Engineer: What surface does the binder cover, and on which target?

Analyst: This antibody Fv covers a patch of helix, loop and strand on a DDE-type integrase/transposase/recombinase from Flavobacteriaceae, possibly just one domain of the protein. The structures and binding effects are all computed, so they are plausible guesses rather than measurements.

Engineer: The target sequence is: MTRVKQPLETPKVLNECWSMDFMSDLLTDGRKVRVFNVLDDCNRKAIAIEAGLRYPTRAVMETLENLKQEIGTPKYIRSDNGSEFISKTFVNWCEKNFIEIKYT

The starting design is: VH: EVQLVESGGGLIQPGGSLRLSCAASGLTFDDGDMSWVRQAPGKGLEWVSVLQDDGSTHYAGSVKGRFTISRDNSKNTLYLQMNSLRAEDTAVYYCARDELGKLYMVWGQGTTVTVSS VL: DIQMTQSPSSLSASVGDRVTITCRASQSIERALNWYQQKPGKAPKLLIYAADRLQSGVPSRFSGSGSGTDFTLTISSLQPEDFATYYCQQRYDKPPKTFGPGTKVDIK

Predicted complex (target, then binder):
Amino acid sequence: MTRVKQPLETPKVLNECWSMDFMSDLLTDGRKVRVFNVLDDCNRKAIAIEAGLRYPTRAVMETLENLKQEIGTPKYIRSDNGSEFISKTFVNWCEKNFIEIKYT
Amino acid sequence: EVQLVESGGGLIQPGGSLRLSCAASGLTFDDGDMSWVRQAPGKGLEWVSVLQDDGSTHYAGSVKGRFTISRDNSKNTLYLQMNSLRAEDTAVYYCARDELGKLYMVWGQGTTVTVSS
Amino acid sequence: DIQMTQSPSSLSASVGDRVTITCRASQSIERALNWYQQKPGKAPKLLIYAADRLQSGVPSRFSGSGSGTDFTLTISSLQPEDFATYYCQQRYDKPPKTFGPGTKVDIK
């Protein structure tokens, strides 16, 4: 019999607050890579680590929408006030999902 | 921390004019909406006007054409110009702010306008 | 415009009582509902936002529930400082973000 993937039941303290940021790194040929990180603040678990040579707002939104489908949305998101995180696209998505943004 | 302090209320005769001010600190007007909400004595809260972050304005039907919401970014101050005042405009007027990324408003303490003969 | 109603318009209760106040929207507002407490001469104080989230510094005896059109504010054990008027506000439409007419809670 094939194993059925069971959705994880999120405890009340998990999925409360996510922290998001970008890191930069260099490829061996010297090109920059951007790494988008999403952590659950409750247990410091990385719930998304995504890398790309560019990582525009559209890619951020795709990552967040995938997380919504898999584990739901948090009550809060902590982020810096970088251009990706103050965009109307991101802010409106947060509001529609009842997510309060805490800029650092 | 956002703080809002209203002023400019007082006693005025019907048909008169007043300008209310809301001195704001801890915010930038371009980062959210600013509103006026009023409360007549013994009555509920009534939305009056909003100045949105993009500069657009909206008014309740009861005040449209008589009231004008505006701002002065250099003074970080919101205004409500009230013309052709009527007895039913008697109320405490609150300044309120919707900040970027928040799901609720921050309120000032209010200023009282009384329109009476 | 989205019309908001509240029930009851007033109630009397004793310290220690469980109090339930309801708010109804004329169309679905999902979870875009906030609850305020107002005491005479004071600005409204936020209690609950997004239907069921308790604002920082608000006692845990306050709770909110509901989604869509029907919402409830509950005070599990009424305290002397809870005698006030309670308002709901919808935040679903940008303007206007309309208020309910209020529910006055008086000491019995």

Numbering runs sequentially along each chain, with no antibody scheme. Light-chain R53, in CDR-L2, lies against target K75 and F98 and hydrogen-bonds to both backbones. What does R53->W do to the interaction?

Analyst: It is predicted to loosen it. Tryptophan still rests on target K75, but the hydrogen bonds and the F98 contact go. Its rigid ring probably cannot reach the backbone as arginine does.

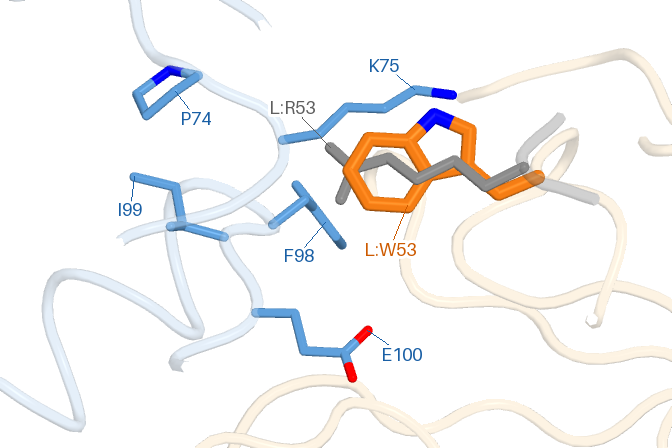
Light-chain R53->W near target K75, F98 and E100, with the old side chain gray, the new one orange and target residues blue. Each close-up shows one of several predicted models, with close polar atoms joined by dashes; the description keeps to bonds found in a majority of the models.

Engineer: Suppose that same arginine takes the substitution R53->Y. Is that an upgrade?

Analyst: No, the prediction is more of a wash, so the starting design stays as our template. Tyrosine leans on target K75 and keeps a hydrogen bond to the F98 backbone, which may be why it fares better than tryptophan.

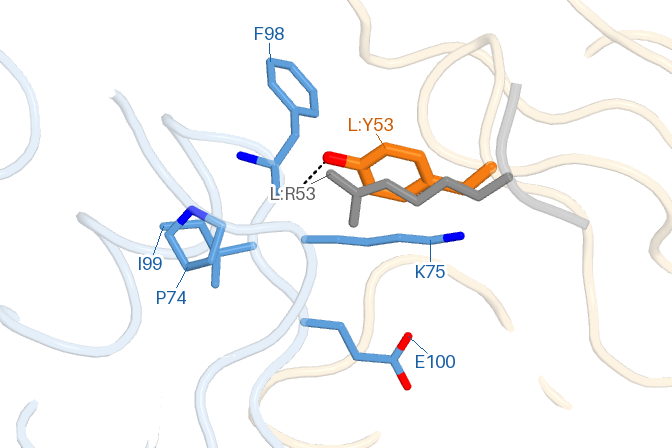
Light-chain R53->Y near target K75, F98 and E100.

Engineer: Light-chain E30 and R31, in CDR-L1, press against target F98, while light-chain A50 only grazes it. Is binding enhanced by E30->I, R31->Y and A50->S together?

Analyst: No, predicted binding is greatly diminished, and the antibody has no reliable placement. Reshaping so much around target F98 may spoil the fit, but no one substitution can be blamed.

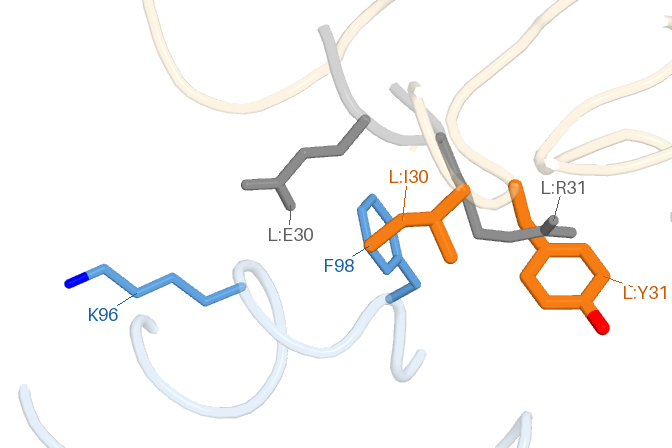
Light-chain R31->Y and E30->I beside target K96 and F98.

Engineer: Light-chain A32 also sits against target F98. What does A32->P do to binding?

Analyst: It severely impairs modelled binding, leaving the docking uncertain. Proline lacks a backbone NH and restricts the chain, so it could distort CDR-L1 just where it meets the target's aromatic ring.

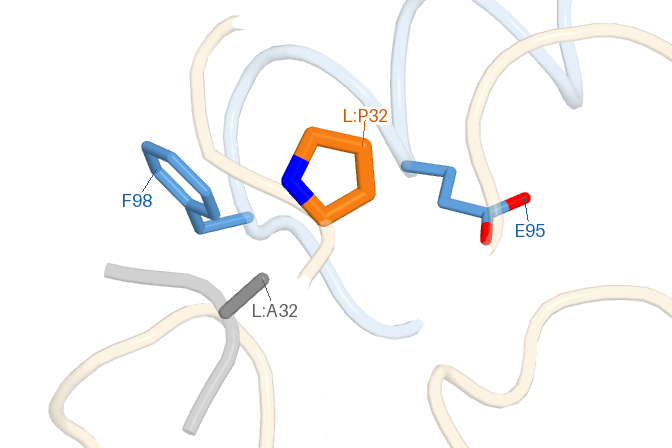
Light-chain A32->P beside target E95 and F98.

Engineer: Heavy-chain D53, in CDR-H2, forms a salt bridge with target K88. Light-chain Y49, in the framework, hydrogen-bonds to target Y76 and E100. Does combining heavy-chain D53->N with light-chain Y49->I and A32->P help or hurt?

Analyst: It hurts badly in the prediction, again with no trustworthy arrangement. Asparagine removes a charge and isoleucine a hydroxyl, but the proline does comparable damage alone, so this step says little about the other two.

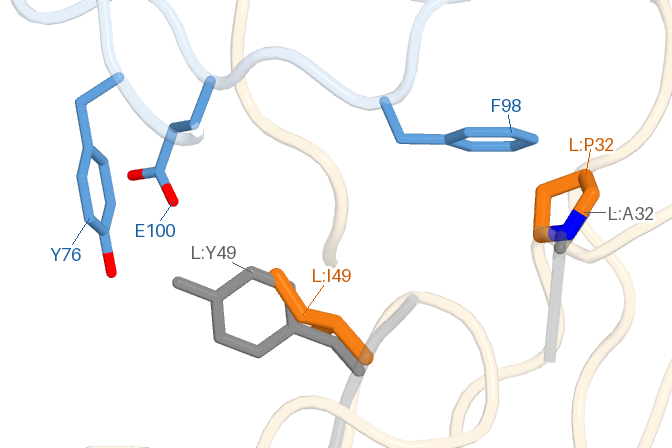
Light-chain Y49->I and A32->P with target Y76, F98 and E100.

Engineer: Heavy-chain Y104, in CDR-H3, hydrogen-bonds to target E100. What does Y104->R do to the interaction?

Analyst: It tightens the predicted interaction, and this becomes the template. Arginine forms a salt bridge with target E100, and that charge pairing is the likely benefit. Heavy-chain K102 gives up its own bridge to E100 and bonds to the target I101 backbone instead. Heavy-chain D30 and G101 gain backbone hydrogen bonds to target K88 and E95, respectively, while heavy-chain L100 leaves target Y103.

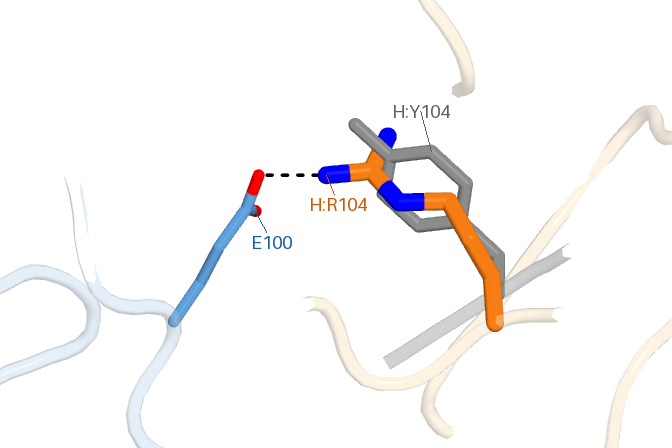
Heavy-chain Y104->R beside target E100.

Engineer: Heavy-chain E99 only brushes target E95. Would swapping in E99->Q be an upgrade?

Analyst: No, it is computed to be about even, and the template stays. Glutamine is just as peripheral, so removing the negative charge presumably matters little.

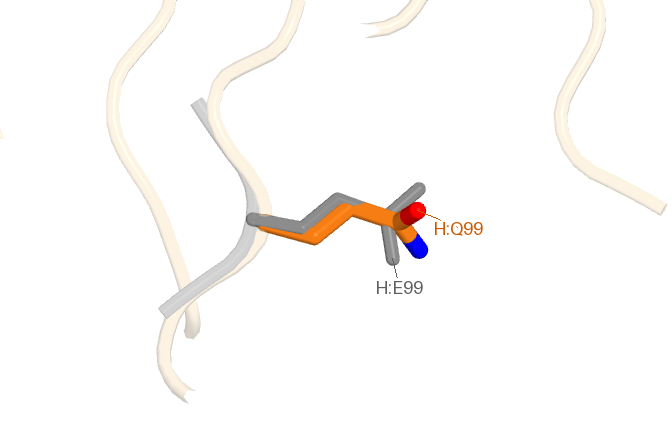
Heavy-chain E99->Q, with no target residue close enough to be drawn.

Engineer: Next to that glutamate, heavy-chain G101 uses its backbone to bond with target E95 and the I101 backbone. Light-chain R91, in CDR-L3, now has a salt bridge to E95. Is binding enhanced by heavy-chain E99->R and G101->A with light-chain R91->P?

Analyst: No, it is expected to fall sharply, and no convincing complex emerges. Proline cannot keep the salt bridge and might bend CDR-L3, but the three effects cannot be separated.

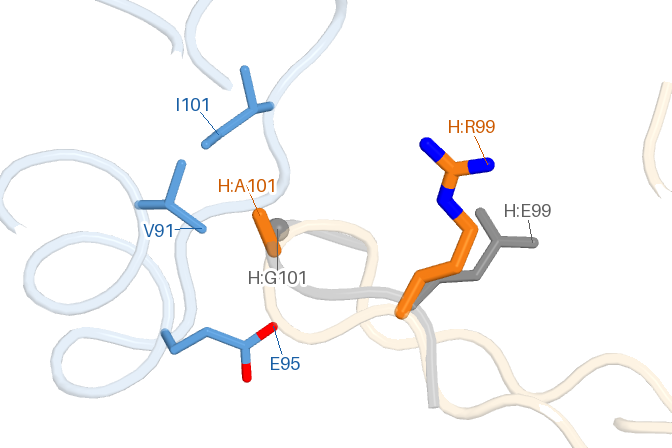
Heavy-chain G101->A and E99->R near target V91, E95 and I101, with the variant laid onto the earlier design's pose.

Engineer: In the template, heavy-chain L100 rests on target E95. What does L100->I do to binding?

Analyst: It leaves predicted binding essentially unchanged, so leucine stays. Isoleucine settles on target V91, and heavy-chain K102 gains contact with target E100. The bonds from heavy-chain D30 to target K88, and from heavy-chain G101 and light-chain R91 to target E95, are lost. Gains and losses may cancel.

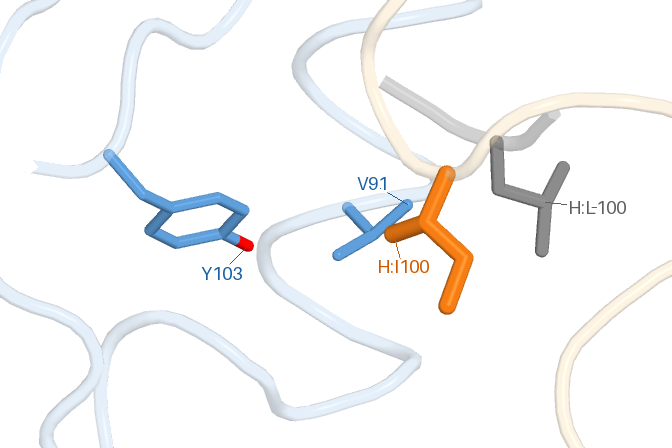
Heavy-chain L100->I near target V91 and Y103, with the old binder laid onto the new pose.

Engineer: For that same leucine against target E95, does L100->P help or hurt?

Analyst: It helps, by the prediction, and joins R104 in the template. The contacts don't explain it: proline only skims target V91 and E95, while the heavy-chain D30 hydrogen bond and light-chain R91 salt bridge disappear. Perhaps it holds CDR-H3 in a useful shape.

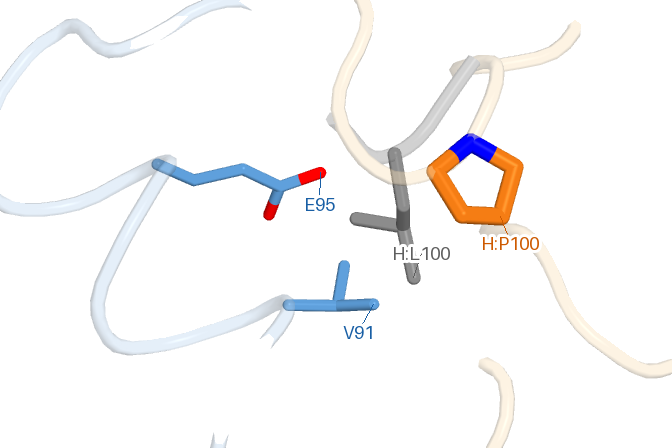
Heavy-chain L100->P beside target V91 and E95.

Engineer: Heavy-chain G101 still bonds to target E95 and I101. Light-chain R31 lies on target F98, and light-chain A50 has no steady contact. What do heavy-chain G101->E and light-chain R31->M and A50->V do to the interaction?

Analyst: Together they tighten it in the model, and all three enter the template. Heavy-chain E101 keeps the backbone pairing with target I101 and lays its side chain against I101 and Y103, though the bond to E95 goes. Light-chain M31 and V50 both meet target F98, a natural partner for nonpolar side chains.

On the heavy chain, P100 settles onto target V91 and D30 regains its bond to target K88, but K102 loses its bond to target I101 and D98 comes near the like-charged target E95. Fuller packing plausibly outweighs those costs, although the credit belongs to the set.

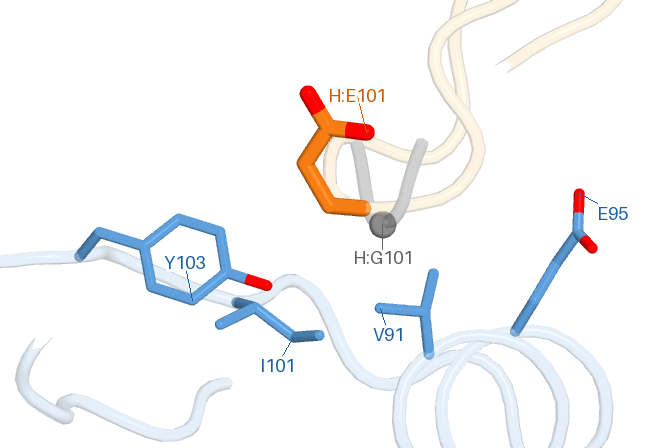
Heavy-chain G101->E with target V91, E95, I101 and Y103.

Engineer: Heavy-chain R104 is paired with target E100. Suppose it reverts, R104->Y. Is that an upgrade?

Analyst: No, it is a large predicted downgrade. Tyrosine now finds no stable contact with the target. The comparison in both directions suggests that a positive charge facing target E100 matters.

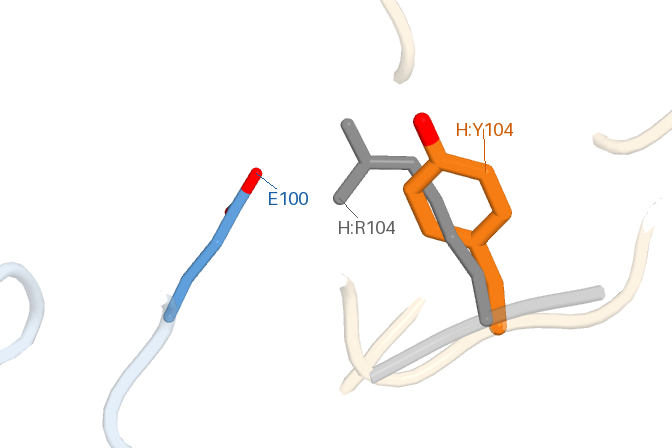
Heavy-chain R104->Y beside target E100.

Engineer: In this template, light-chain R91 again forms a salt bridge with target E95. Is binding enhanced by R91->H?

Analyst: No, modelled binding is diminished. Histidine hardly reaches target E95. Being shorter and mostly neutral, it is probably a poor replacement for arginine's charge.

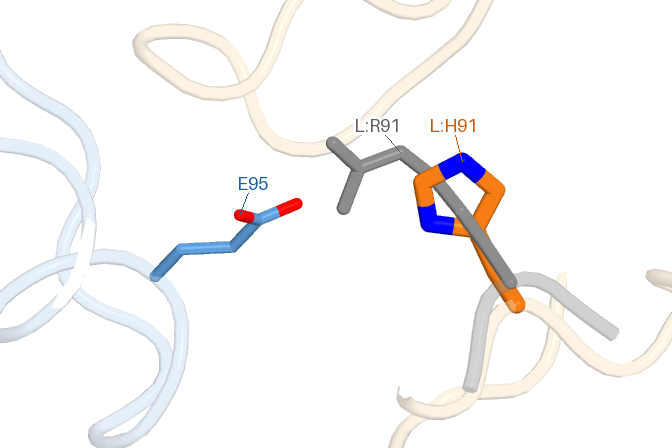
Light-chain R91->H beside target E95.

Engineer: On the heavy chain, P100 sits on target V91 and E95, E101 lies along target I101 and Y103, and K102 just skirts target E100. What do P100->N, E101->M and K102->T do to binding?

Analyst: They are predicted to impair it greatly, although much of the contact survives. Asparagine keeps target E95 but loses V91. Methionine keeps the backbone pairing and touches target V91, I101 and Y103, and threonine stays marginal. Heavy-chain D30 loses its bond to target K88. That hardly explains so large a drop. A floppier loop without proline is one possibility, but this step cannot isolate it.

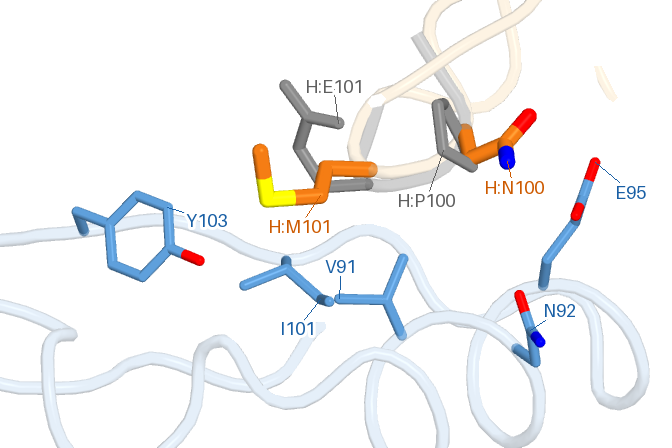
Heavy-chain E101->M and P100->N with target V91, N92, E95, I101 and Y103.

Engineer: Light-chain M31 nestles against target F98. Does M31->W help or hurt?

Analyst: It hurts predicted binding, so methionine stays. Tryptophan still touches target F98, and the contacts give no clear cause. A flexible side chain may fit here more easily than a bulky ring.

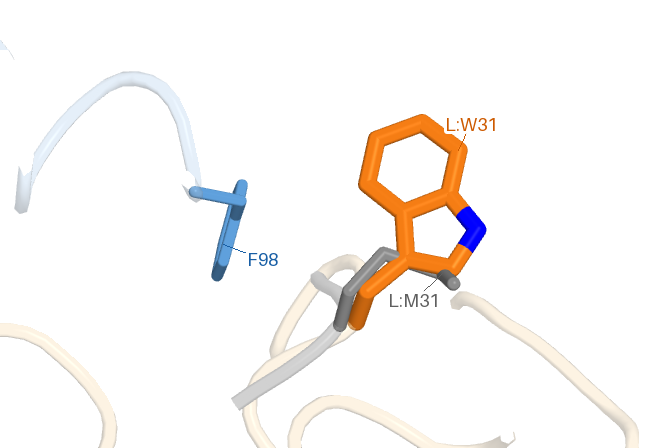
Light-chain M31->W beside target F98.

Engineer: Which design comes out best overall?

Analyst: The template carrying heavy-chain L100->P, G101->E and Y104->R with light-chain R31->M and A50->V. It is predicted to bind far better than the start, with a confidently modelled interface.

Its sequence is: VH: EVQLVESGGGLIQPGGSLRLSCAASGLTFDDGDMSWVRQAPGKGLEWVSVLQDDGSTHYAGSVKGRFTISRDNSKNTLYLQMNSLRAEDTAVYYCARDEPEKLRMVWGQGTTVTVSS VL: DIQMTQSPSSLSASVGDRVTITCRASQSIEMALNWYQQKPGKAPKLLIYVADRLQSGVPSRFSGSGSGTDFTLTISSLQPEDFATYYCQQRYDKPPKTFGPGTKVDIK

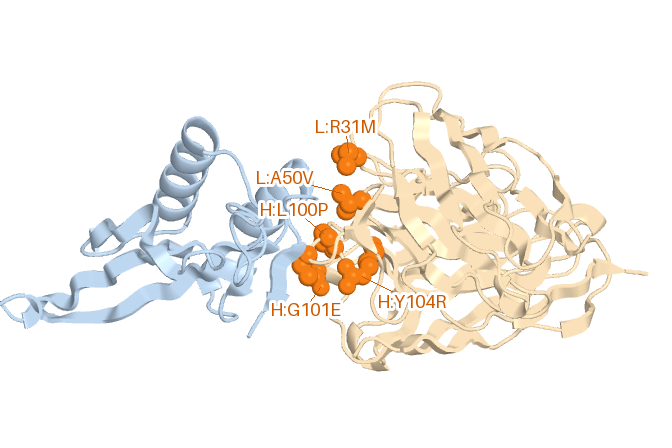
The whole final complex, with the target pale blue, the binder pale orange and side chains that differ from the start as orange spheres.

Engineer: So what does this target want from a binder?

Analyst: The predictions favor arginines facing its two glutamates: heavy-chain R104 for target E100 and light-chain R91 for target E95. They favor a snug surround for target F98, supplied by light-chain E30, M31, A32 and V50 and heavy-chain L103. Light-chain position 53 suits a side chain that can hydrogen-bond to the target backbone, either arginine or tyrosine.

In CDR-H3, they favor proline at heavy-chain 100, against the target helix, and a residue at heavy-chain 101 that pairs with the target I101 backbone and covers Y103, as glutamate does. Heavy-chain D53 facing target K88 and light-chain Y49 facing target E100 persist, though neither is tested alone.

The predictions argue against proline at light-chain 32, tryptophan at light-chain 31 or 53, histidine at light-chain 91 and tyrosine at heavy-chain 104.